User: What surface does this nanobody cover on its target, the Arabidopsis thaliana peptidyl-prolyl cis-trans isomerase CYP23?

Target: LPHEPELGSARVVFQTSYGDIEFGFYPTVAPKTVDHIFKLVRLGGYNTNHFFRVDKGFVAQVADVASGRSAPMNEEQRKEAEKKIVGEFSDVKHVRGTLSMGRYDDPNSAQSSFSMLLGNAPHLDRQYAVFGKVTKGDETLSKLEEVPTRREGIFVMPTERITILSTYYYDTKMESCEEERSVLKRRLQASFVEVERQRMKCFP

Starting binder: QLQLVESGGGLVQAGGSLRLSCTASGSSDAMGWFRQGPGKEREFVAVIDLLEPKIYYVDSVKGRFTISRDNAKNTLYLQMNSLKSEDTAVYYCAASTTLSNFWRYWGKGTRVTVSS

Advisor: It covers a patch of aromatic and aliphatic side chains mixed with polar ones. The binder's CDR3 loop lies across target Phe58, Leu124, Tyr128 and Tyr104, while its framework rests against target Arg151 to Ile154. The structures are computed, and every verdict on binding is a prediction from a modelled interface, with nothing measured. Numbering runs sequentially along each chain, not by an antibody scheme.

User: Each trial swaps binder residues in the reference, the best design so far. What does leucine in place of Ser100 do?

Advisor: The variant is far less likely to bind, by the model. Ser100 lies against target Tyr104 and hydrogen-bonds through its backbone to target Gln61. Leucine may be too bulky here, but no reliable structure emerges to show it.

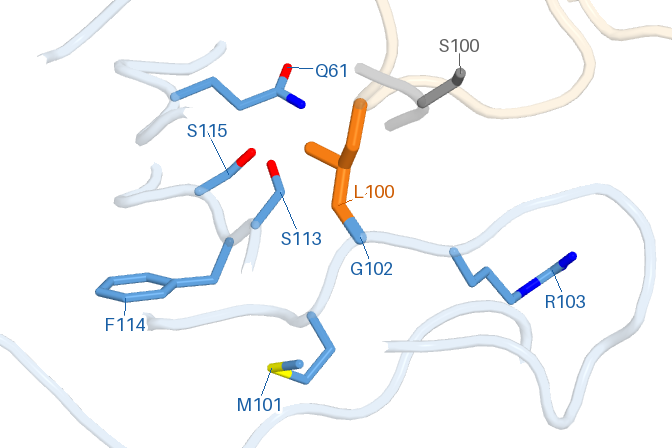
Leucine (orange) in place of Ser100 (gray), with target residues including Gln61, Arg103 and Ser113 in blue. Each close-up shows one of several predicted models, with close polar atoms joined by dashes; the description keeps to bonds found in a majority of the models.

User: What about histidine in place of Leu51, threonine in place of Ser100 and methionine in place of Phe102?

Advisor: Binding is predicted to be much less likely. In the reference, Leu51 meets target His123, Ser100 meets target Gln61 and Tyr104, and Phe102 only grazes the surface. The variant cannot be placed with confidence, and no single swap can be blamed.

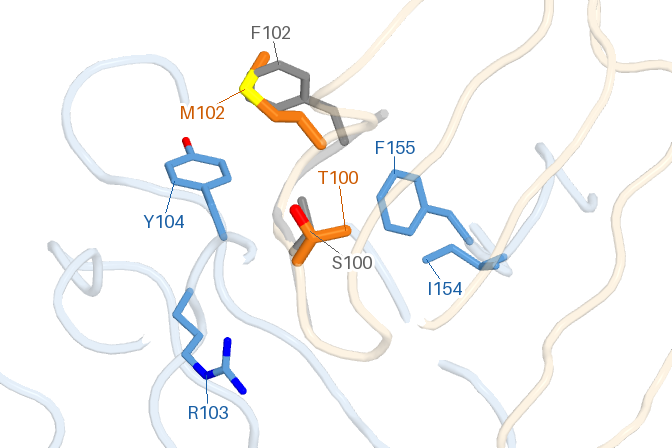
Threonine in place of Ser100 and methionine in place of Phe102, with target Tyr104 and Phe155.

User: And arginine in place of Phe102?

Advisor: By the model, this design is more likely to bind, and it becomes the reference. Both side chains merely brush target Tyr104 and Phe155, so their contacts do not explain the gain. Arginine may suit a largely exposed position better.

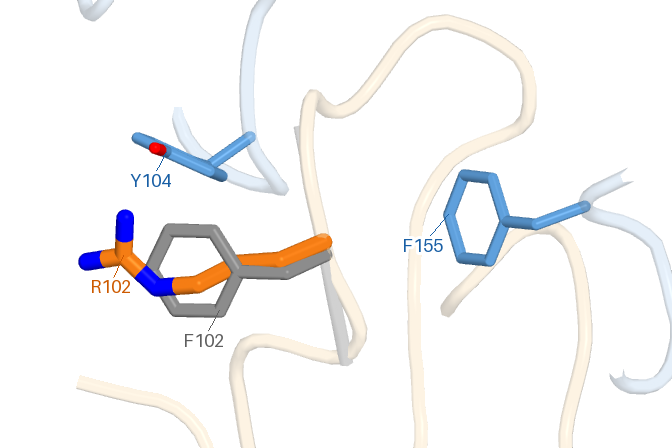
Arginine in place of Phe102, with target Tyr104 and Phe155.

User: How about asparagine in place of Tyr56, tyrosine in place of Leu99, leucine in place of Arg102 and glutamate in place of Tyr105?

Advisor: That set is far less likely to bind, by the model, and yields no dependable complex. Tyr56 normally lies on target Arg151 and Gly153, Leu99 on target Leu124 and Tyr128, and Tyr105 hydrogen-bonds to target Asp105. Crowding at binder position 99 or repulsion from that aspartate could contribute.

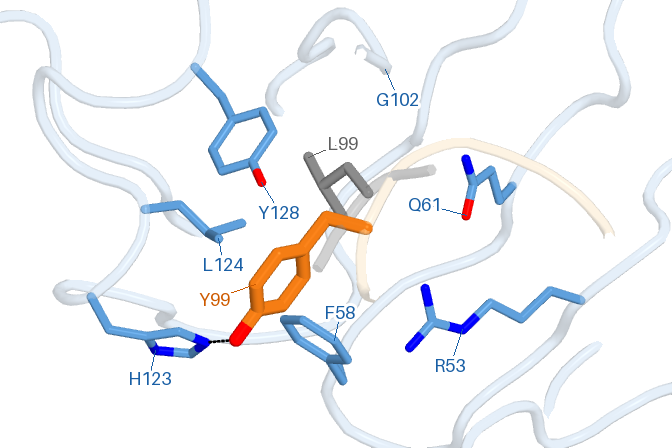
Tyrosine in place of Leu99, with target Gln61, Leu124 and Tyr128.

User: What follows from glutamate in place of Asp29, arginine in place of Glu52 and proline in place of Asn101?

Advisor: The model finds binding far more likely, and all three swaps are carried forward. Glu29 keeps the hydrogen bond to target Tyr128, packs against that ring and adds a salt bridge to target Arg103, plausibly through its longer reach. Arg52 skims target Asp55, Phe58 and His123, where Glu52 has no lasting contact. Pro101 trades asparagine's hydrogen bonds to target Asp64 and Tyr104 for packing against both and target Ser113, and may stiffen the loop. The credit cannot be divided.

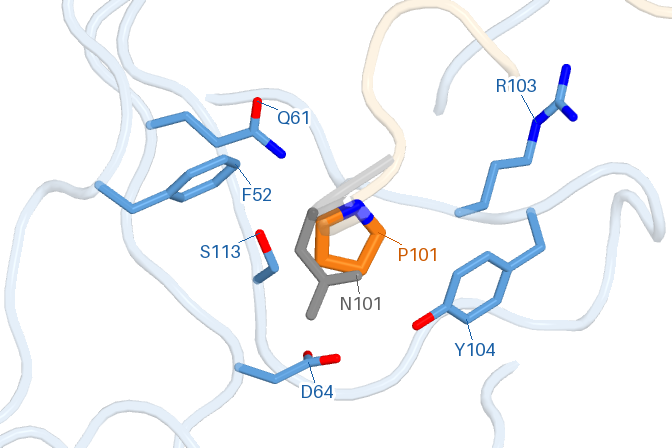
Proline in place of Asn101, with target Asp64, Tyr104 and Ser113.

User: What about aspartate in place of Glu29, aspartate in place of Thr98, phenylalanine in place of Leu99 and leucine in place of Ser100?

Advisor: Predicted binding becomes much less likely, with no trustworthy placement. The swaps alter the salt-bridging glutamate and the stretch whose backbone bonds to target Arg53, Tyr128 and Gln61. Leu100 already fares badly alone, and a charge beside target Phe58 and Leu124 may add to the cost.

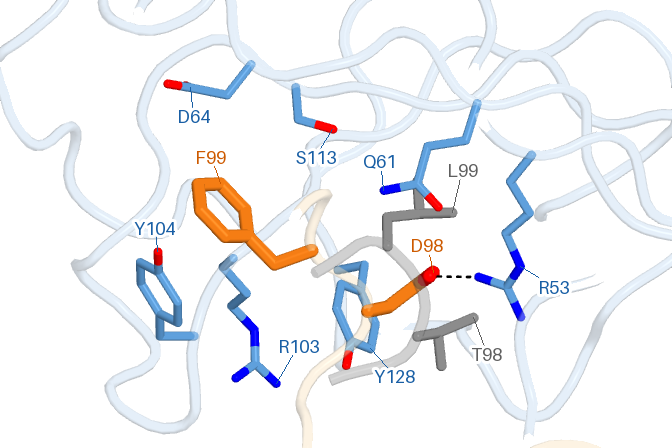
Phenylalanine in place of Leu99 and aspartate in place of Thr98, with the old binder laid onto the new pose, beside target Arg53, Gln61 and Tyr128.

User: And valine in place of Ala30, isoleucine in place of Thr98 and alanine in place of Ser100?

Advisor: It is about as likely to bind, by the model, so the reference stays. Val30 still touches target Ile154. Ile98 keeps threonine's packing and backbone bonds, suggesting the hydroxyl is dispensable. Ala100 exchanges a backbone bond to target Gln61 for one to target Arg103.

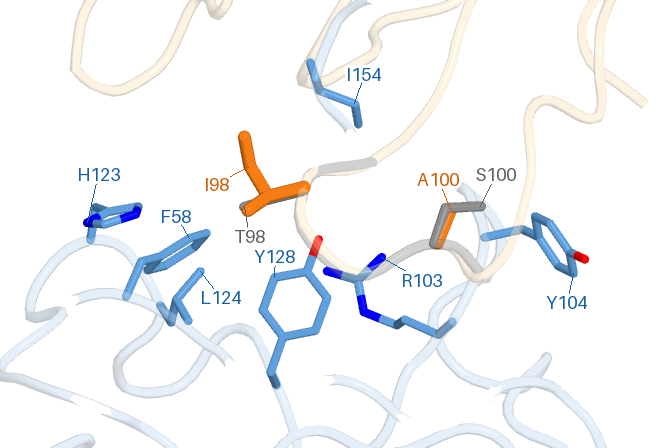
Isoleucine in place of Thr98 and alanine in place of Ser100, with target Phe58, Arg103 and Tyr104.

User: What does alanine in place of Ser100 do alone?

Advisor: The predicted chance of binding hardly moves. The bond to target Gln61 goes, and alanine rests against target Tyr104. Set beside the leucine result, this suggests that small size matters more than the hydroxyl.

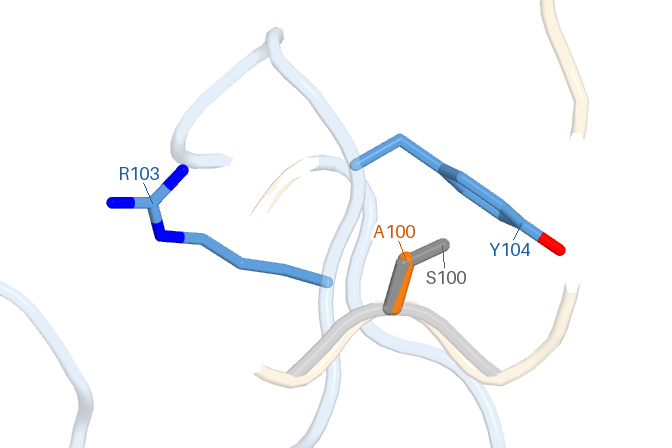
Alanine in place of Ser100, with target Arg103 and Tyr104.

User: And phenylalanine in place of Pro101?

Advisor: The model makes this one less likely to bind. The ring keeps proline's partners and adds target Phe52, Gly102 and Arg103, but binder Tyr105 leaves target Asp105 and binder Ala30 leaves target Ile154. Fitting the ring may shift the rest of the interface.

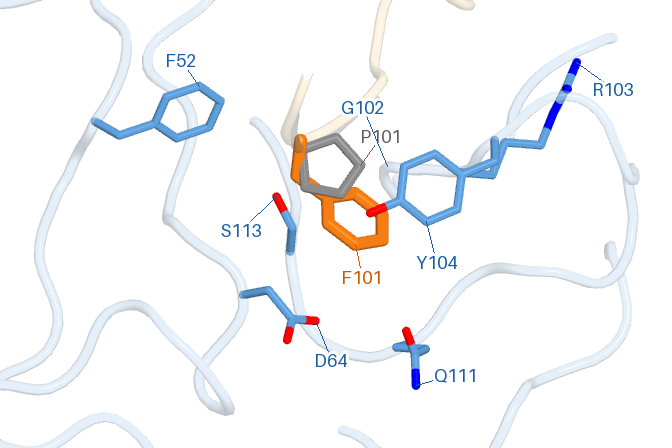
Phenylalanine in place of Pro101, with target Phe52, Asp64 and Tyr104.

User: How about aspartate in place of Ala30, isoleucine in place of Val47 and isoleucine in place of Thr97?

Advisor: Binding is far less likely, by the model. Ile47 keeps valine's contacts, while Asp30 sets a charge against nonpolar target Ile154. Ile97 loses threonine's hydrogen bond to the backbone of target Arg103, and binder Glu29 loses its salt bridge. Either the charge or the added bulk could be responsible.

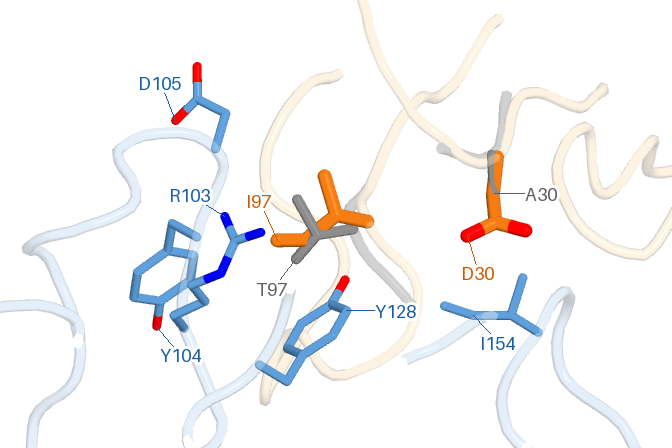
Isoleucine in place of Thr97 and aspartate in place of Ala30, with target Arg103, Tyr128 and Ile154.

User: What about alanine in place of Thr97?

Advisor: The model sees binding as about equally likely. Alanine also loses the bond to target Arg103, but stays against target Tyr104 and bonds through its backbone to target Asp105. That missing bond alone therefore seems unlikely to explain the previous trial.

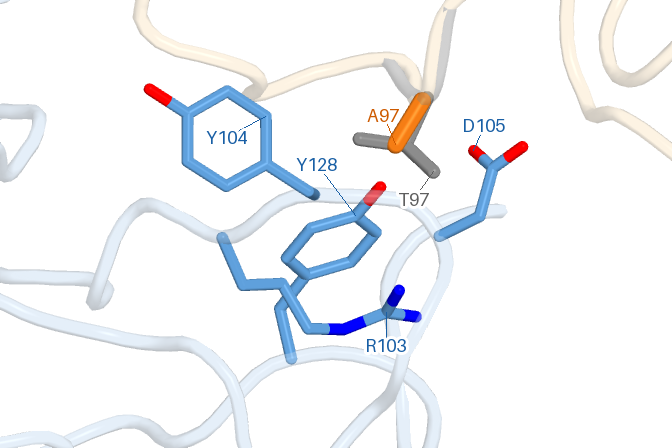
Alanine in place of Thr97, with target Arg103, Tyr104 and Asp105.

User: And phenylalanine in place of Val47, leucine in place of Arg52, phenylalanine in place of Thr98 and valine in place of Pro101?

Advisor: Together they make predicted binding much less likely. Phe98 keeps the backbone bonds but moves off target Phe58 onto target His123. Val101 retains only target Tyr104, Leu52 finds no stable partner, and Phe47 keeps valine's. Binder Glu29 again loses its salt bridge, so several causes are possible.

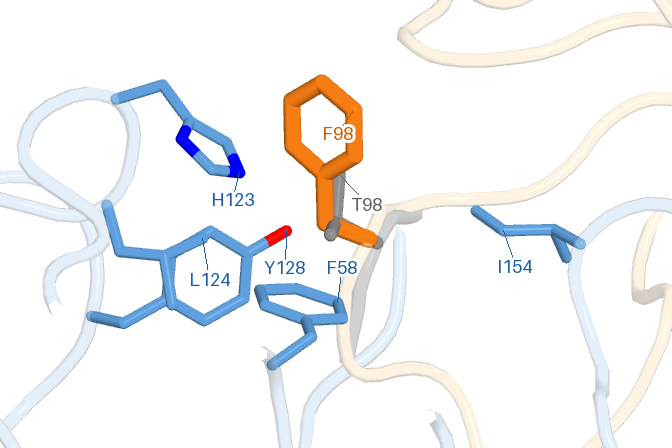
Phenylalanine in place of Thr98, with target Phe58, His123 and Leu124.

User: What does tryptophan in place of Arg104 do?

Advisor: It leaves binding about as likely, by the model. The side chain moves from target Tyr104 to target Gly153 and Ile154, while binder Trp103 loses its hold on target Glu152 and Gly153. Gains and losses may cancel.

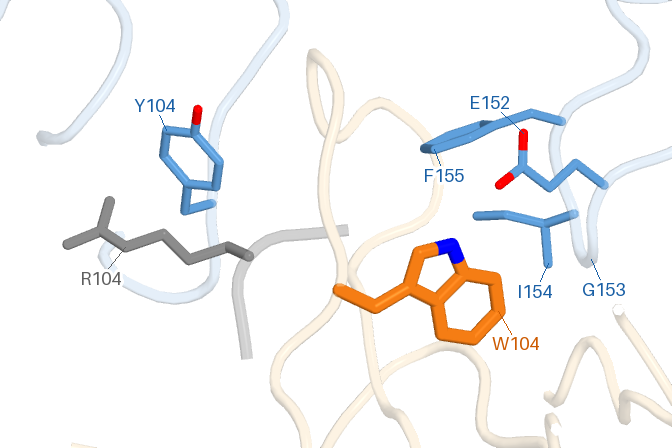
Tryptophan in place of Arg104, with target Tyr104, Gly153 and Ile154.

User: And isoleucine in place of Arg52?

Advisor: The predicted likelihood of binding is essentially unchanged. Isoleucine settles against target His123, replacing arginine's glancing contacts, so a positive charge seems optional here.

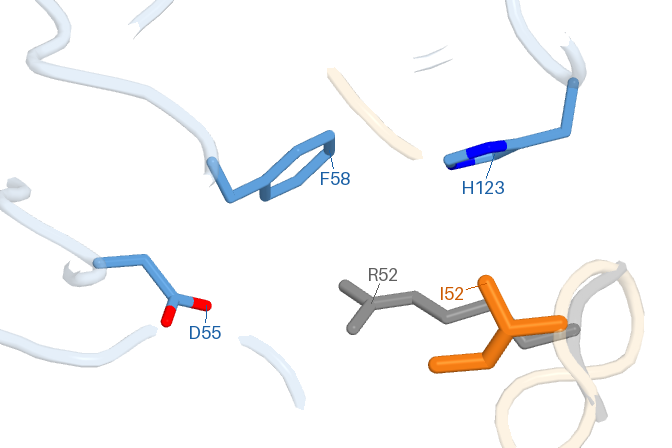
Isoleucine in place of Arg52, with target Asp55, Phe58 and His123.

User: How about glycine in place of Thr97, isoleucine in place of Thr98 and aspartate in place of Arg104?

Advisor: This variant is slightly less likely to bind, by the model. Glycine gives up threonine's contacts with target Arg103 to Asp105, and binder Glu29 loses its salt bridge. Ile98 stays on target Phe58, and Asp104 adds a hydrogen bond to the backbone of target Asp105. A looser loop may outweigh that addition.

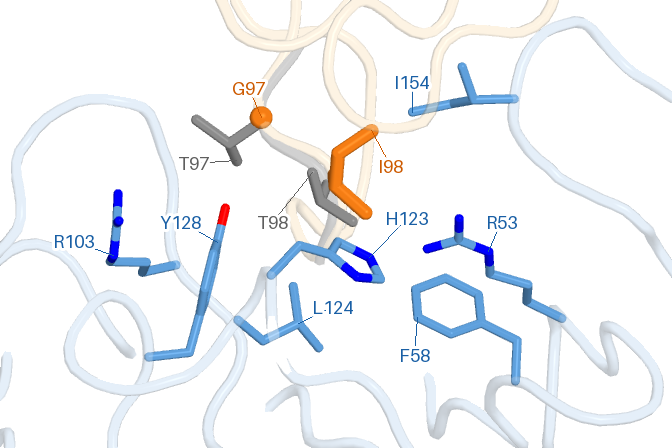
Isoleucine in place of Thr98 and glycine in place of Thr97, with target Arg53, Phe58 and Tyr128.

User: What about leucine in place of Pro101, leucine in place of Arg102, alanine in place of Trp103 and glutamine in place of Tyr105?

Advisor: The modelled chance of binding falls steeply, and no convincing arrangement appears. In the reference, Trp103 covers target Gly153 to Phe155, Pro101 and Arg102 engage target Tyr104, and Tyr105 bonds to target Asp105. Losing the large indole is a plausible cause, though it is not isolated.

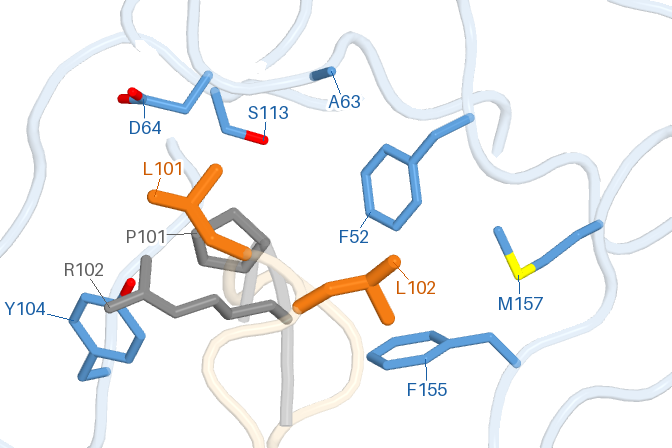
Leucine in place of both Pro101 and Arg102, with target Asp64, Tyr104 and Phe155.

User: And isoleucine in place of Leu51, alanine in place of Thr97, isoleucine in place of Thr98 and glutamate in place of Arg104?

Advisor: By the model, it is slightly more likely to bind, and all four swaps enter the reference. Ile51 keeps target His123, Ala97 makes only faint contacts, and Ile98 keeps target Phe58 and the backbone bonds. Glu104 adds a hydrogen bond to the backbone of target Asp105. Binder Leu99 gains target Phe58 and Val59, plus a backbone bond to target Arg103. The loop may sit better, but no swap earns the credit alone.

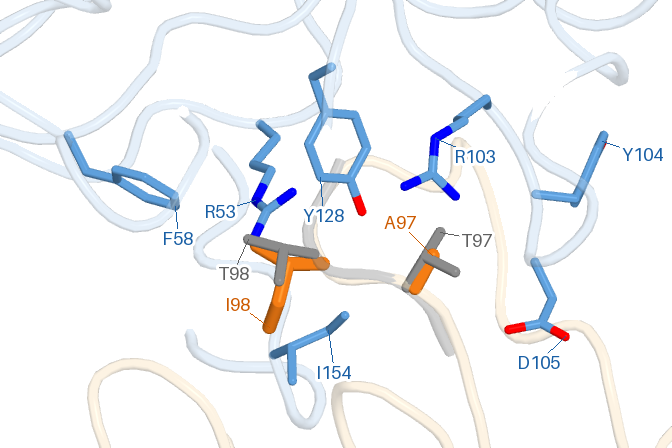
Isoleucine in place of Thr98 and alanine in place of Thr97, with target Phe58, Arg103 and Tyr128.

User: What does valine in place of Arg102 do?

Advisor: Binding stays about equally likely in the prediction. Valine still lies against target Tyr104 without arginine's hydrogen bond, while binder Tyr105 regains its bond to target Asp105, perhaps compensating.

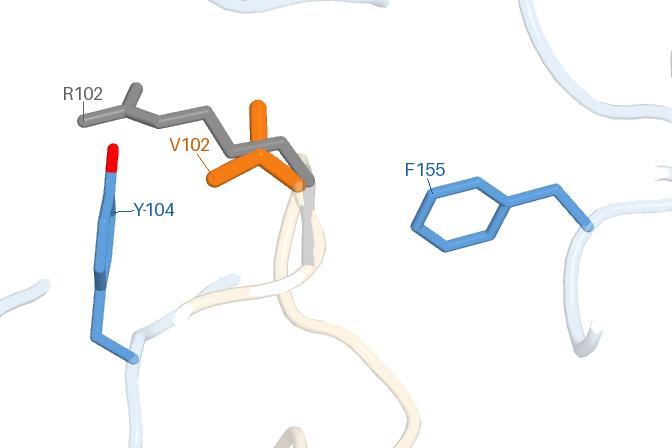
Valine in place of Arg102, with target Tyr104 and Phe155.

User: And valine in place of Ile98?

Advisor: The model finds it about as likely to bind, and the reference stands. Packing shifts from target Phe58 to target Tyr128, while the backbone bonds to target Arg53 and Tyr128 persist. Either branched side chain appears to serve.

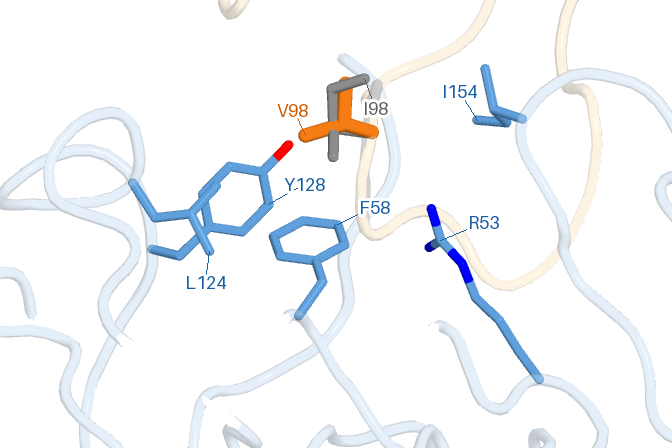
Valine in place of Ile98, with target Arg53, Phe58 and Tyr128.

User: Which design is best overall?

Advisor: The current reference, which is far more likely to bind than the start, by the model. It carries Glu29, Ile51, Arg52, Ala97, Ile98, Pro101, Arg102 and Glu104. Its interface is predicted with confidence and includes a salt bridge from binder Arg52 to target Asp55.

Final binder: QLQLVESGGGLVQAGGSLRLSCTASGSSEAMGWFRQGPGKEREFVAVIDLIRPKIYYVDSVKGRFTISRDNAKNTLYLQMNSLKSEDTAVYYCAASAILSPRWEYWGKGTRVTVSS

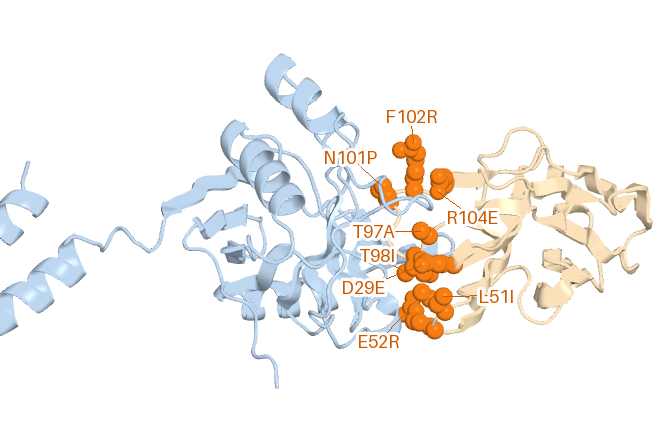
The whole final complex, with the target pale blue, the binder pale orange and side chains that differ from the start as orange spheres.

User: What does this target want from a binder?

Advisor: The predictions favor a loop whose backbone at binder positions 98 to 100 bonds to target Arg53, Tyr128, Gln61 and Arg103. That loop does best with threonine, isoleucine or valine at 98, leucine at 99, serine or alanine at 100 and proline at 101. Around it, the favored designs have Glu29 reaching target Arg103, and Trp103 and the framework covering target Arg151 to Phe155. Support for Glu29, Leu99 and Trp103 comes only from contacts and combined swaps.

Binder position 97 accepts threonine or alanine, 52 and 104 tolerate varied chemistry, and 102 suits arginine or valine. The clearest things to avoid are leucine at 100 and phenylalanine at 101. Less certainly, the predictions disfavor aromatic rings at 98 or 99 and aspartate at 30 or 98, where the target offers nonpolar surface.